# Redesigning a nanobody against GntX

The target is the DNA utilization protein GntX from Urinicoccus.

Target sequence: MNFLEIFQDHTCYLCREKEGAIPYLCPQCWDRLDFQPGHRQKNGRAIYTGFSYTGSLRKILTDYKFESKTYLAKTLAHLFIQVLGSMDLSQDLDGFVVVPSARQTLKKRGFDPMDLIGMEIHRLSGLSYYRGKLEKIKNTPLQLGLSAKEREVNLVQAFRAKDLEGKNILLLDDILTTGSTLYQASLALEEAGVNQVYPVSLSA

Starting nanobody, numbered sequentially along the chain: EVQLQASGGGLVQAGGSLRLSCAASRSLDSMFVMGWYRQAPGKQRELVASILGLGIRYYPDSVKGRFAISRDNAENTVYLQMNSLKPEDTAVYYCNTENIRGEDFWGQGTQVTVSS

This is the structural model for those sequences.
């Protein structure tokens, strides 16, 4: 760790006025995030959700992913822990995977946003992070000129999983829109022999 | 500030059971991650159980099926039930919590000794 990182300003990321607690949000800005735990249905599957994707959380996610503010992975991991803590599962978990970025996005961005968050979740919770065991493979040639419905079909078989047979796992992603990504990733995990998949999105 | 008090350690024969308790001085409602760790002489501290919020529980393979973590919010206490104990489980056991703001708190350790 270099010396400058030790002396970085801990001002709240959102308001920029108050001392931010770890992880970079003051209590007031943290409390303003719209935490609405619940679930949505996608093709008969429950997908757990935590925060509304509005306002301040949208800013955090946008800055993290598109302004390369990778230190916000700690902030997002703590928010994920809040979502996970709201879930009442009767079954012990073996660990988790995250929805991976496409290879093209990784090359442009230089990091995988969910991978960084996943590593922080592991540090905070001790849950095993099955890093690299769920991959996004390249799409089929069904693309350009396709309708929104046809683009949704392009996610079919977009994921492949390995070395997870018999496990009970969380599947984590940051933003739920249609649920197609989490649904297709869940199918890939089940096809690979995972016993139970619990798909979770930080925000919706 | 939270004070954690771990208790329930002792000497037990292999195959036996012990139940550790970790009493908190304040409500556990703001504590998102509760954990039990152990450290044997000459080894690094390792997680043996964690519980997130309402009931997501995790165990490493070395204790899975033998250890069970639970929390009792009315008593502000986290428990570790340890069954089928092995000499390799001999260690000082510590409880830990981290609140939503990332502050972590550690209890004093309690010795568990498993004789063969």
């Amino acid at each position: 760790m270099n010396f400058l990182e030790i002396f970085q300003d801990h001002t709240c990321y959102l308001c920029r006025e108050k001392e931010g607690a770890i992880p970079y949000l003051c209590p007031q800005c943290w409390d303003r995030l719209d935490f609405q735990p619940g679930h949505r249905q996608k093709n008969g599957r429950a997908i757990y959700t935590g925060f509304s994707y509005t306002g301040s959380l949208r800013k955090i996610l946008t800055d993290y992913k598109f302004e390369s503010k990778t230190y916000l992975a700690k902030t997002l991991a703590h928010l994920f822990i809040q979502v996970l803590g709201s879930m009442d599962l009767s079954q012990d978990l073996d660990g988790f995977v995250v929805v991976p970025s496409a290879r093209q996005t990784l090359k442009k961005r230089g990091f995988d946003p969910m991978d960084l968050i996943g590593m922080e979740i592991h540090r905070l919770s001790g849950l095993s992070y099955y890093r690299g065991k769920l991959e996004k493979i390249k799409n089929t040639p069904l693309q350009l000129g396709l309708s929104a419905k046809e683009r949704e079909v392009n996610l079919v078989q977009a994921f492949r999983a390995k070395d997870l047979e018999g496990k009970n796992i969380l599947l984590l992603d940051d933003i739920l829109t249609t649920g197609s990504t989490l649904y297709q990733a869940s199918l890939a995990l089940e096809e690979a022999g995972v016993n139970q998949v619990y798909p979770v999105s930080l925000s919706a | 500030e939270v004070q954690l008090q771990a208790s329930g350690g002792g000497l037990v024969q292999a195959g036996g059971s012990l139940r550790l308790s970790c009493a908190a001085s304040r409500s556990l409602d703001s504590m998102f991650v509760m954990g039990w760790y152990r450290q044997a002489p000459g080894k690094q501290r390792e997680l043996v159980a964690s519980i997130l919020g309402l009931g997501i529980r995790y165990y490493p393979d070395s204790v899975k099926g033998r250890f069970a973590i639970s929390r009792d919010n009315a008593e502000n206490t986290v428990y570790l039930q340890m069954n089928s104990l092995k000499p390799e489980d001999t260690a000082v056991y510590y409880c830990n919590t981290e609140n939503i703001r990332g502050e972590d708190f550690w209890g004093q350790g309690t010795q568990v000794t498993v004789s063969s």

All structures and binding changes described here are computational predictions, not experimental observations.

## CDR3 and the target's helices

Round 1. What does N99T+I100V do to the starting nanobody?

Result: Predicted binding is about the same, so the starting design remains the baseline. Binder position 99 has no steady contact either way. I100 rests against target W30 and Q82, whereas the shorter valine only grazes target I22. The contacts do not explain why this loss is tolerated.

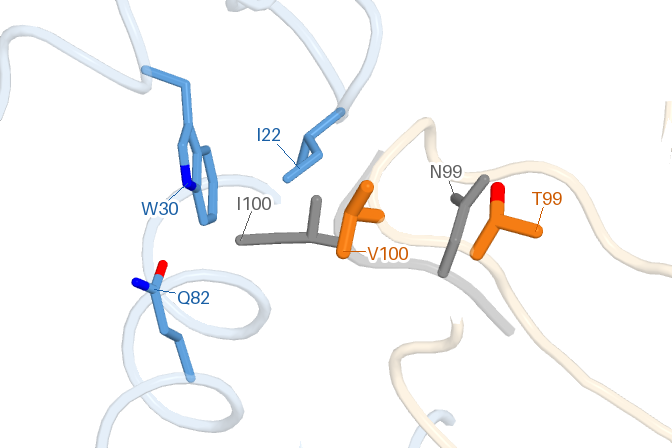
N99T+I100V near target I22, W30 and Q82, with old side chains gray, new ones orange and target residues blue. Dashes in these pictures mark polar contacts in a single prediction; the discussion ignores those that don't recur across predictions.

## The CDR2 glycines and neighbouring loops

Round 2. How does G53K+G55L fare?

Result: The modelled interface deteriorates sharply. Binder G53 skims target G85, and G55 skims target M87 and L89. With both enlarged, no reliable binding arrangement emerges, perhaps because the loop is crowded or loses a shape that glycine allows.

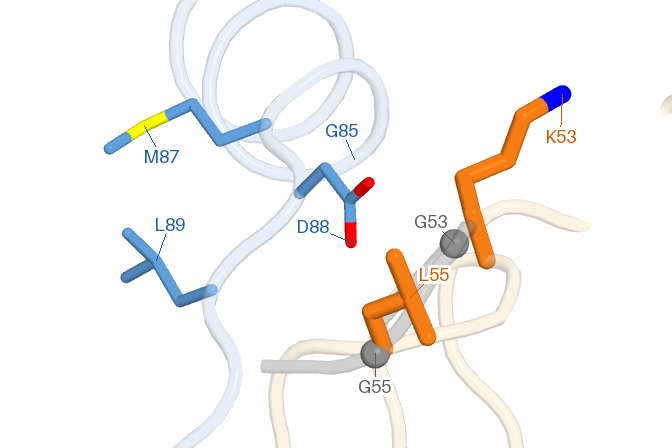
G53K+G55L with target G85, M87, D88 and L89.

Round 3. What about F32W+L54S?

Result: The pair is predicted to diminish binding greatly. In the baseline, F32 in CDR1 touches target Q82, while L54 lies against target S86 and D88. The variant cannot be placed confidently, leaving it unclear whether the larger ring or the smaller serine is responsible.

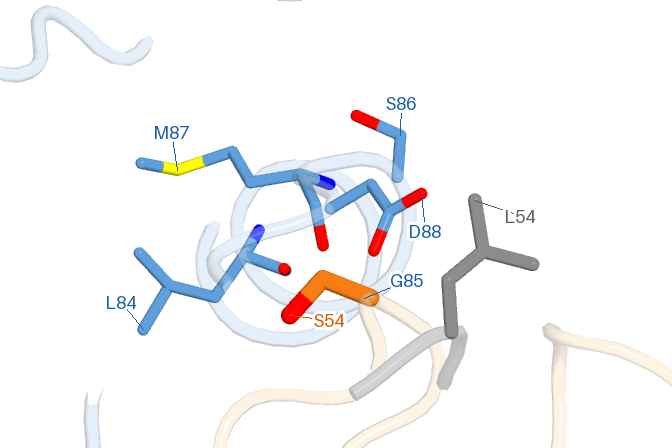
L54S laid onto the baseline pose, near target G85, S86 and D88.

Round 4. What happens with G55D?

Result: The nanobody is predicted to bind far more weakly. Light contact with target M87 and L89 gives way to an uncertain pose. In this baseline, the new negative charge may sit poorly near target D88.

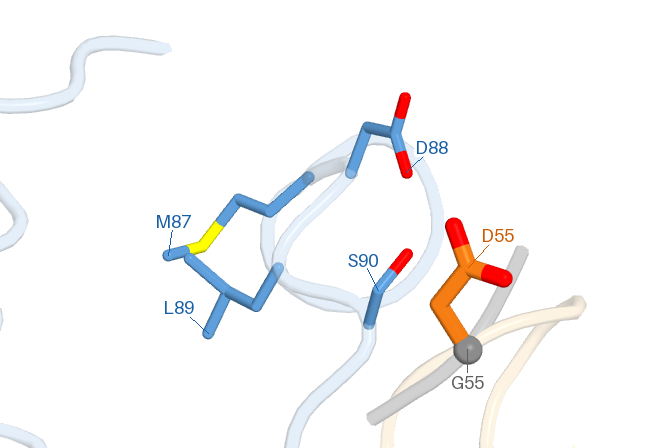
G55D with target M87, D88, L89 and S90.

Round 5. How does G53D+R101L compare?

Result: The modelled interface deteriorates severely. Binder G53 had brushed target G85, and R101 had rested on target P27, but the variant finds no convincing orientation. Both replacements tried at G53 accompany large losses, though neither is tested alone.

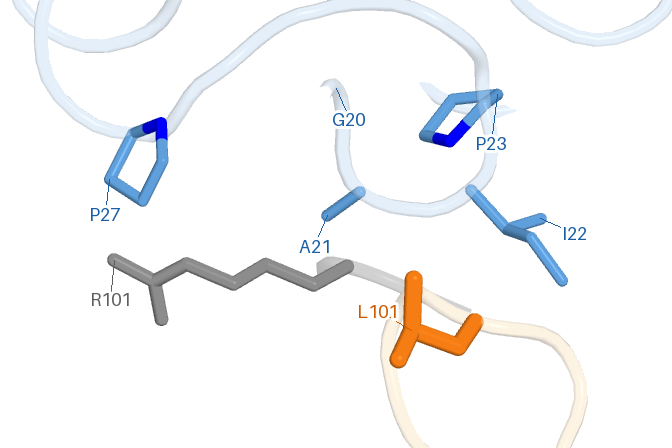
R101L laid onto the baseline pose, near target I22, P23 and P27.

Round 6. What follows from G55I+G102N?

Result: Predicted binding falls steeply. Binder G55 lightly touches target M87 and L89, as G102 does target I22 and H78. The variant has no dependable pose, so its contacts cannot reveal the cause.

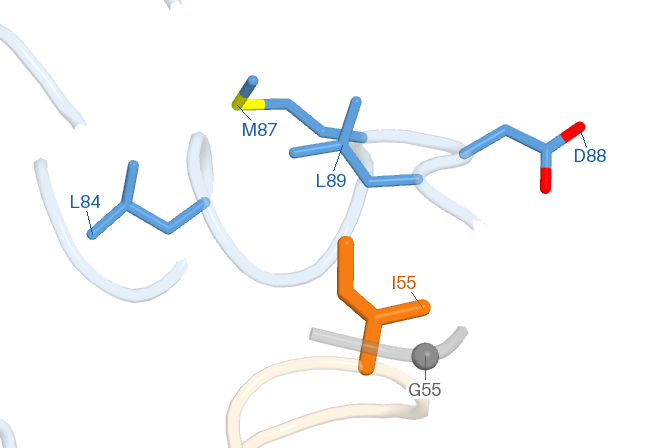
G55I with target L84, M87, D88 and L89.

## The loops along the target's helices and strand

Round 7. What does L54R+I100K change?

Result: It is predicted to boost binding and becomes the baseline. R54 keeps the backbone hydrogen bond to target G85 and turns leucine's simple contact with target D88 into a salt bridge. K100 still lies against target W30 and pairs with target D31. Matching these acidic residues probably helps, although the two contributions cannot be separated.

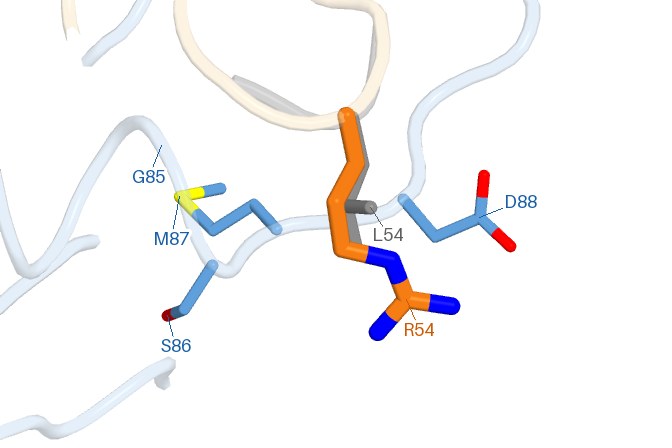
L54R with target G85, S86, M87 and D88.

Round 8. How does F32I+G55D fare?

Result: The modelled interface improves, and both replacements are carried forward. I32 touches target I81 and Q82, as phenylalanine did. Where glycine only grazed target L89, D55 hydrogen-bonds to target S90, and the backbones of D55 and R57 bond to that of target Q91. Some contacts go, including the bond from R54 to target G85.

G55D alone was very damaging in round 4, so context matters. The neighbouring R54 may now offset its charge near target D88, but I32 or K100 could also contribute.

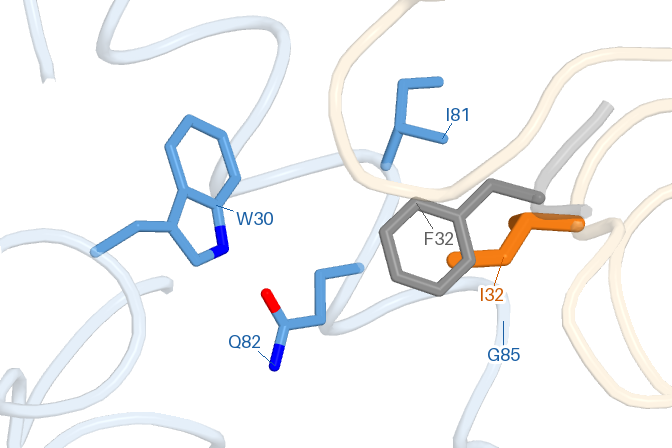
F32I with target W30, I81, Q82 and G85.

Round 9. What is the effect of I32L+D55I?

Result: Much weaker binding is predicted, and the baseline stands. L32 keeps target I81 but trades Q82 for H78. I55 settles against target M87 and D88, giving up the bonds to S90 and Q91, and binder R54 loses its salt bridge. Isoleucine's side chain cannot hydrogen-bond, which may unsettle this polar network.

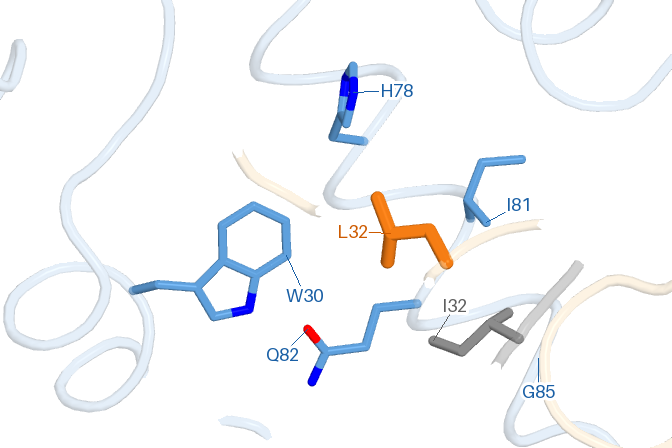
I32L with target H78, I81 and Q82.

Round 10. And D55E+R57K?

Result: The modelled interface deteriorates greatly, although both charges are preserved. The longer E55 loses target S90 and Q91 and sits near the like charge of target D88. R57 had a salt bridge to target D92 and backbone bonds to Q91 and L93, whereas lysine hardly engages that strand. R54's salt bridge also disappears. Side-chain geometry appears to matter alongside charge.

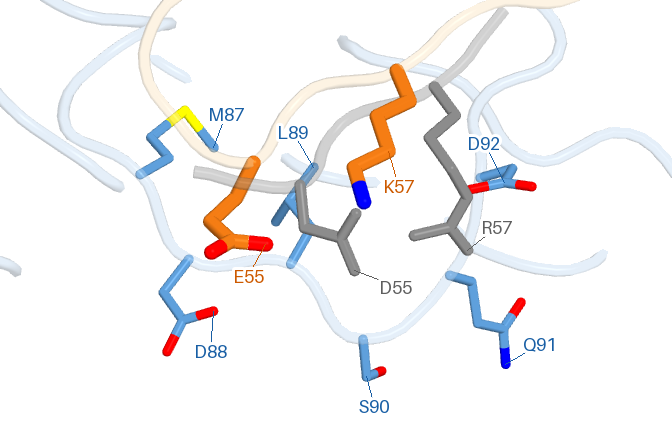
D55E+R57K with target D88, S90, Q91 and D92.

## CDR3 and CDR2 across the binding face

Round 11. What does E98R do?

Result: The nanobody is predicted to bind more tightly, making this the new baseline. Glutamate only skimmed target H78 and L124. Arginine lies against L124 and hydrogen-bonds to its backbone, probably helped by its longer reach and its ability to donate hydrogen bonds.

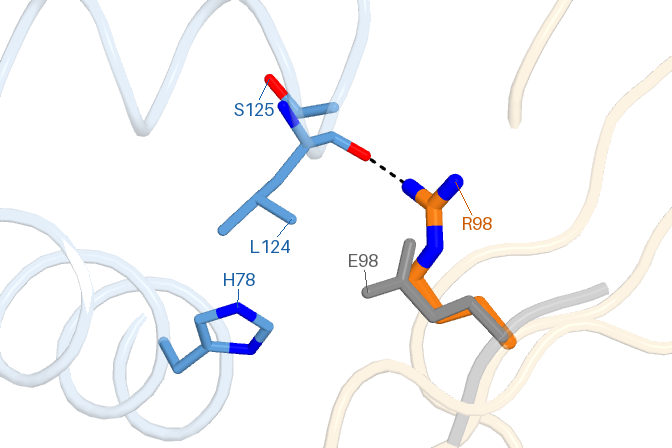
E98R with target H78, L124 and S125.

Round 12. How does R54D+K100F compare?

Result: These replacements are predicted to diminish binding sharply and are dropped. The salt bridges to target D88 and D31 vanish: D54 has no steady partner, and F100 simply rests on target W30. Binder D55 also loses its bonds and lies near target D88, consistent with R54 having helped to accommodate it.

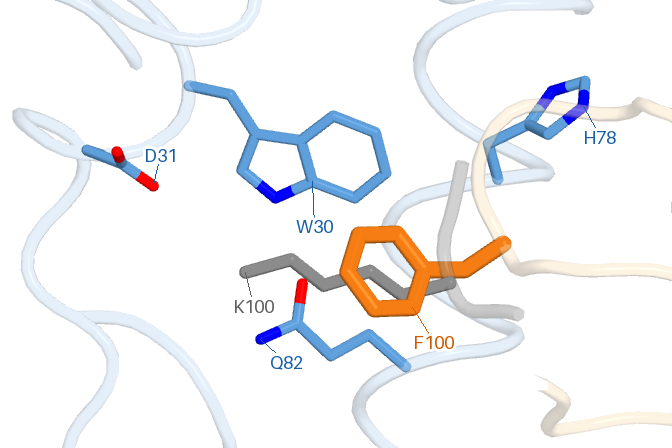
K100F with target W30, D31, H78 and Q82.

Round 13. What comes of I56L+G102P?

Result: The modelled interface improves, and the pair joins the baseline. L56 contacts target M87, L89 and L93, as isoleucine did. P102 nestles against target I22, W30 and H78, where glycine only brushed H78. Binder R54 gains a backbone bond to target M87, while R98 loses its bond to target L124. Proline's added surface and rigidity may help, but neither replacement is tested alone.

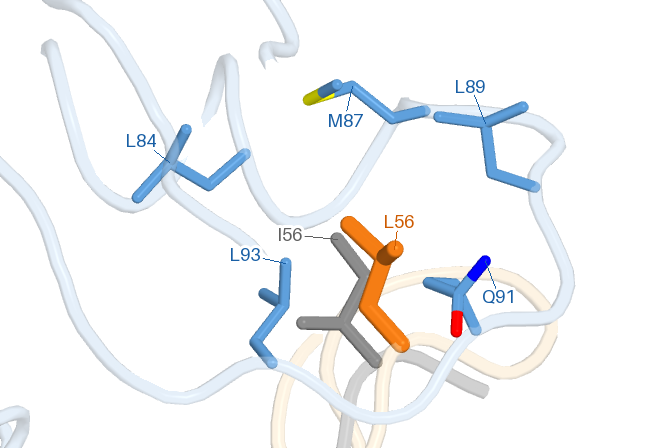
I56L with target L84, M87, L89 and L93.

## CDR2 and the target's strand

Round 14. What happens with L56N+Y59I?

Result: The variant is predicted to bind more weakly and is not kept. N56 hydrogen-bonds to the target backbone at L84, M87 and L89, but loses leucine's packing against M87 and L93. Binder position 59 stays marginal to the interface. The new bonds may not repay the cost of putting a polar group in a hydrophobic patch.

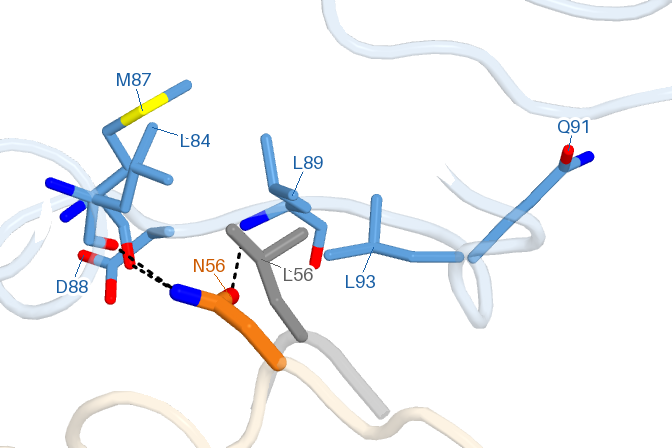
L56N with target L84, M87, L89 and L93.

Round 15. How does D55E+Y59F fare?

Result: The modelled interface deteriorates, leaving the baseline unchanged. E55 keeps the backbone bond to target Q91 but loses the hydrogen bonds to L89 and S90, and binder R54 loses its salt bridge. F59, like tyrosine, scarcely meets target D92 and L93, so glutamate's extra length is the likelier cause.

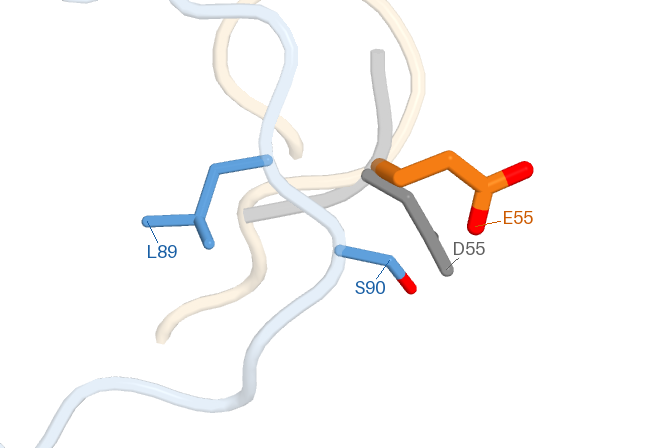
D55E with target L89 and S90.

Round 16. What does D55I+R57K do?

Result: Far weaker binding is predicted, and the pair is discarded. The nanobody shifts on the target. I55 exchanges its bonds to target L89, S90 and Q91 for contact with M87 and D88. K57 only grazes target L93, losing arginine's hydrogen bonds and its salt bridge to target D92. Losing this hold on the strand plausibly explains the drop.

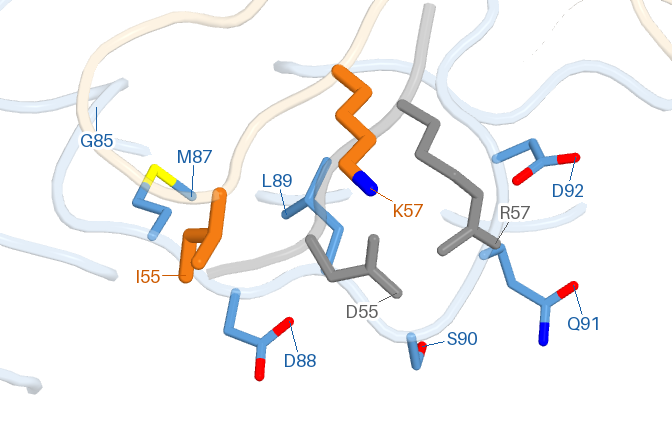
D55I+R57K with target M87, D88, S90, Q91 and D92.

## The whole interface

Which design comes out best?

The round 13 design, carrying F32I+L54R+G55D+I56L+E98R+I100K+G102P, has a confidently modelled interface and is predicted to bind far more tightly than the start.

Final sequence: EVQLQASGGGLVQAGGSLRLSCAASRSLDSMIVMGWYRQAPGKQRELVASILGRDLRYYPDSVKGRFAISRDNAENTVYLQMNSLKPEDTAVYYCNTRNKRPEDFWGQGTQVTVSS

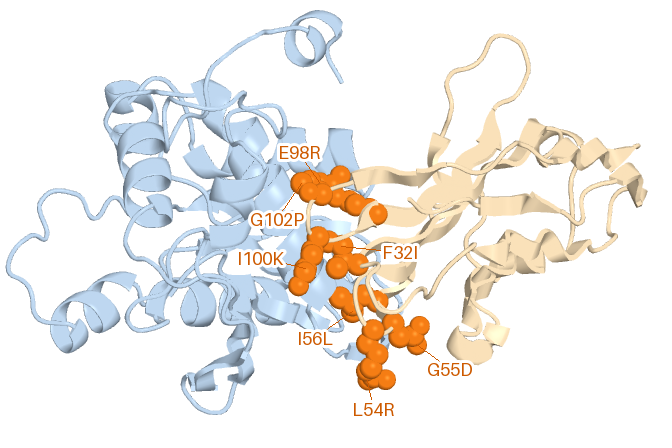
The final complex, with the target pale blue, the binder pale orange and side chains that differ from the start as orange spheres.

What does this target want from a binder?

The predictions favor a CDR2 that pairs its backbone with the target's M87–L93 stretch. The preferred side chains are arginine at 54 for target D88, a short aspartate at 55 for target S90 (helpful only in designs with R54), hydrophobic leucine at 56 for target M87, L89 and L93, and arginine at 57 for target D92. The unchanged binder Y58 and K64 extend this surface to target S128 and D94.

Elsewhere, the favored binder has isoleucine at 32 against target I81 and Q82, and proline at 102 against target I22, W30 and H78. Its CDR3 is positively charged: in the final model, R98 hydrogen-bonds to target H78, K100's backbone bonds to target W30, and R101 supplies the salt bridge to target D31.

The predictions argue against charged replacements for G53, an acid at 54, glutamate or bulky hydrophobic residues at 55, asparagine at 56 and lysine at 57, though these warnings all come from paired replacements.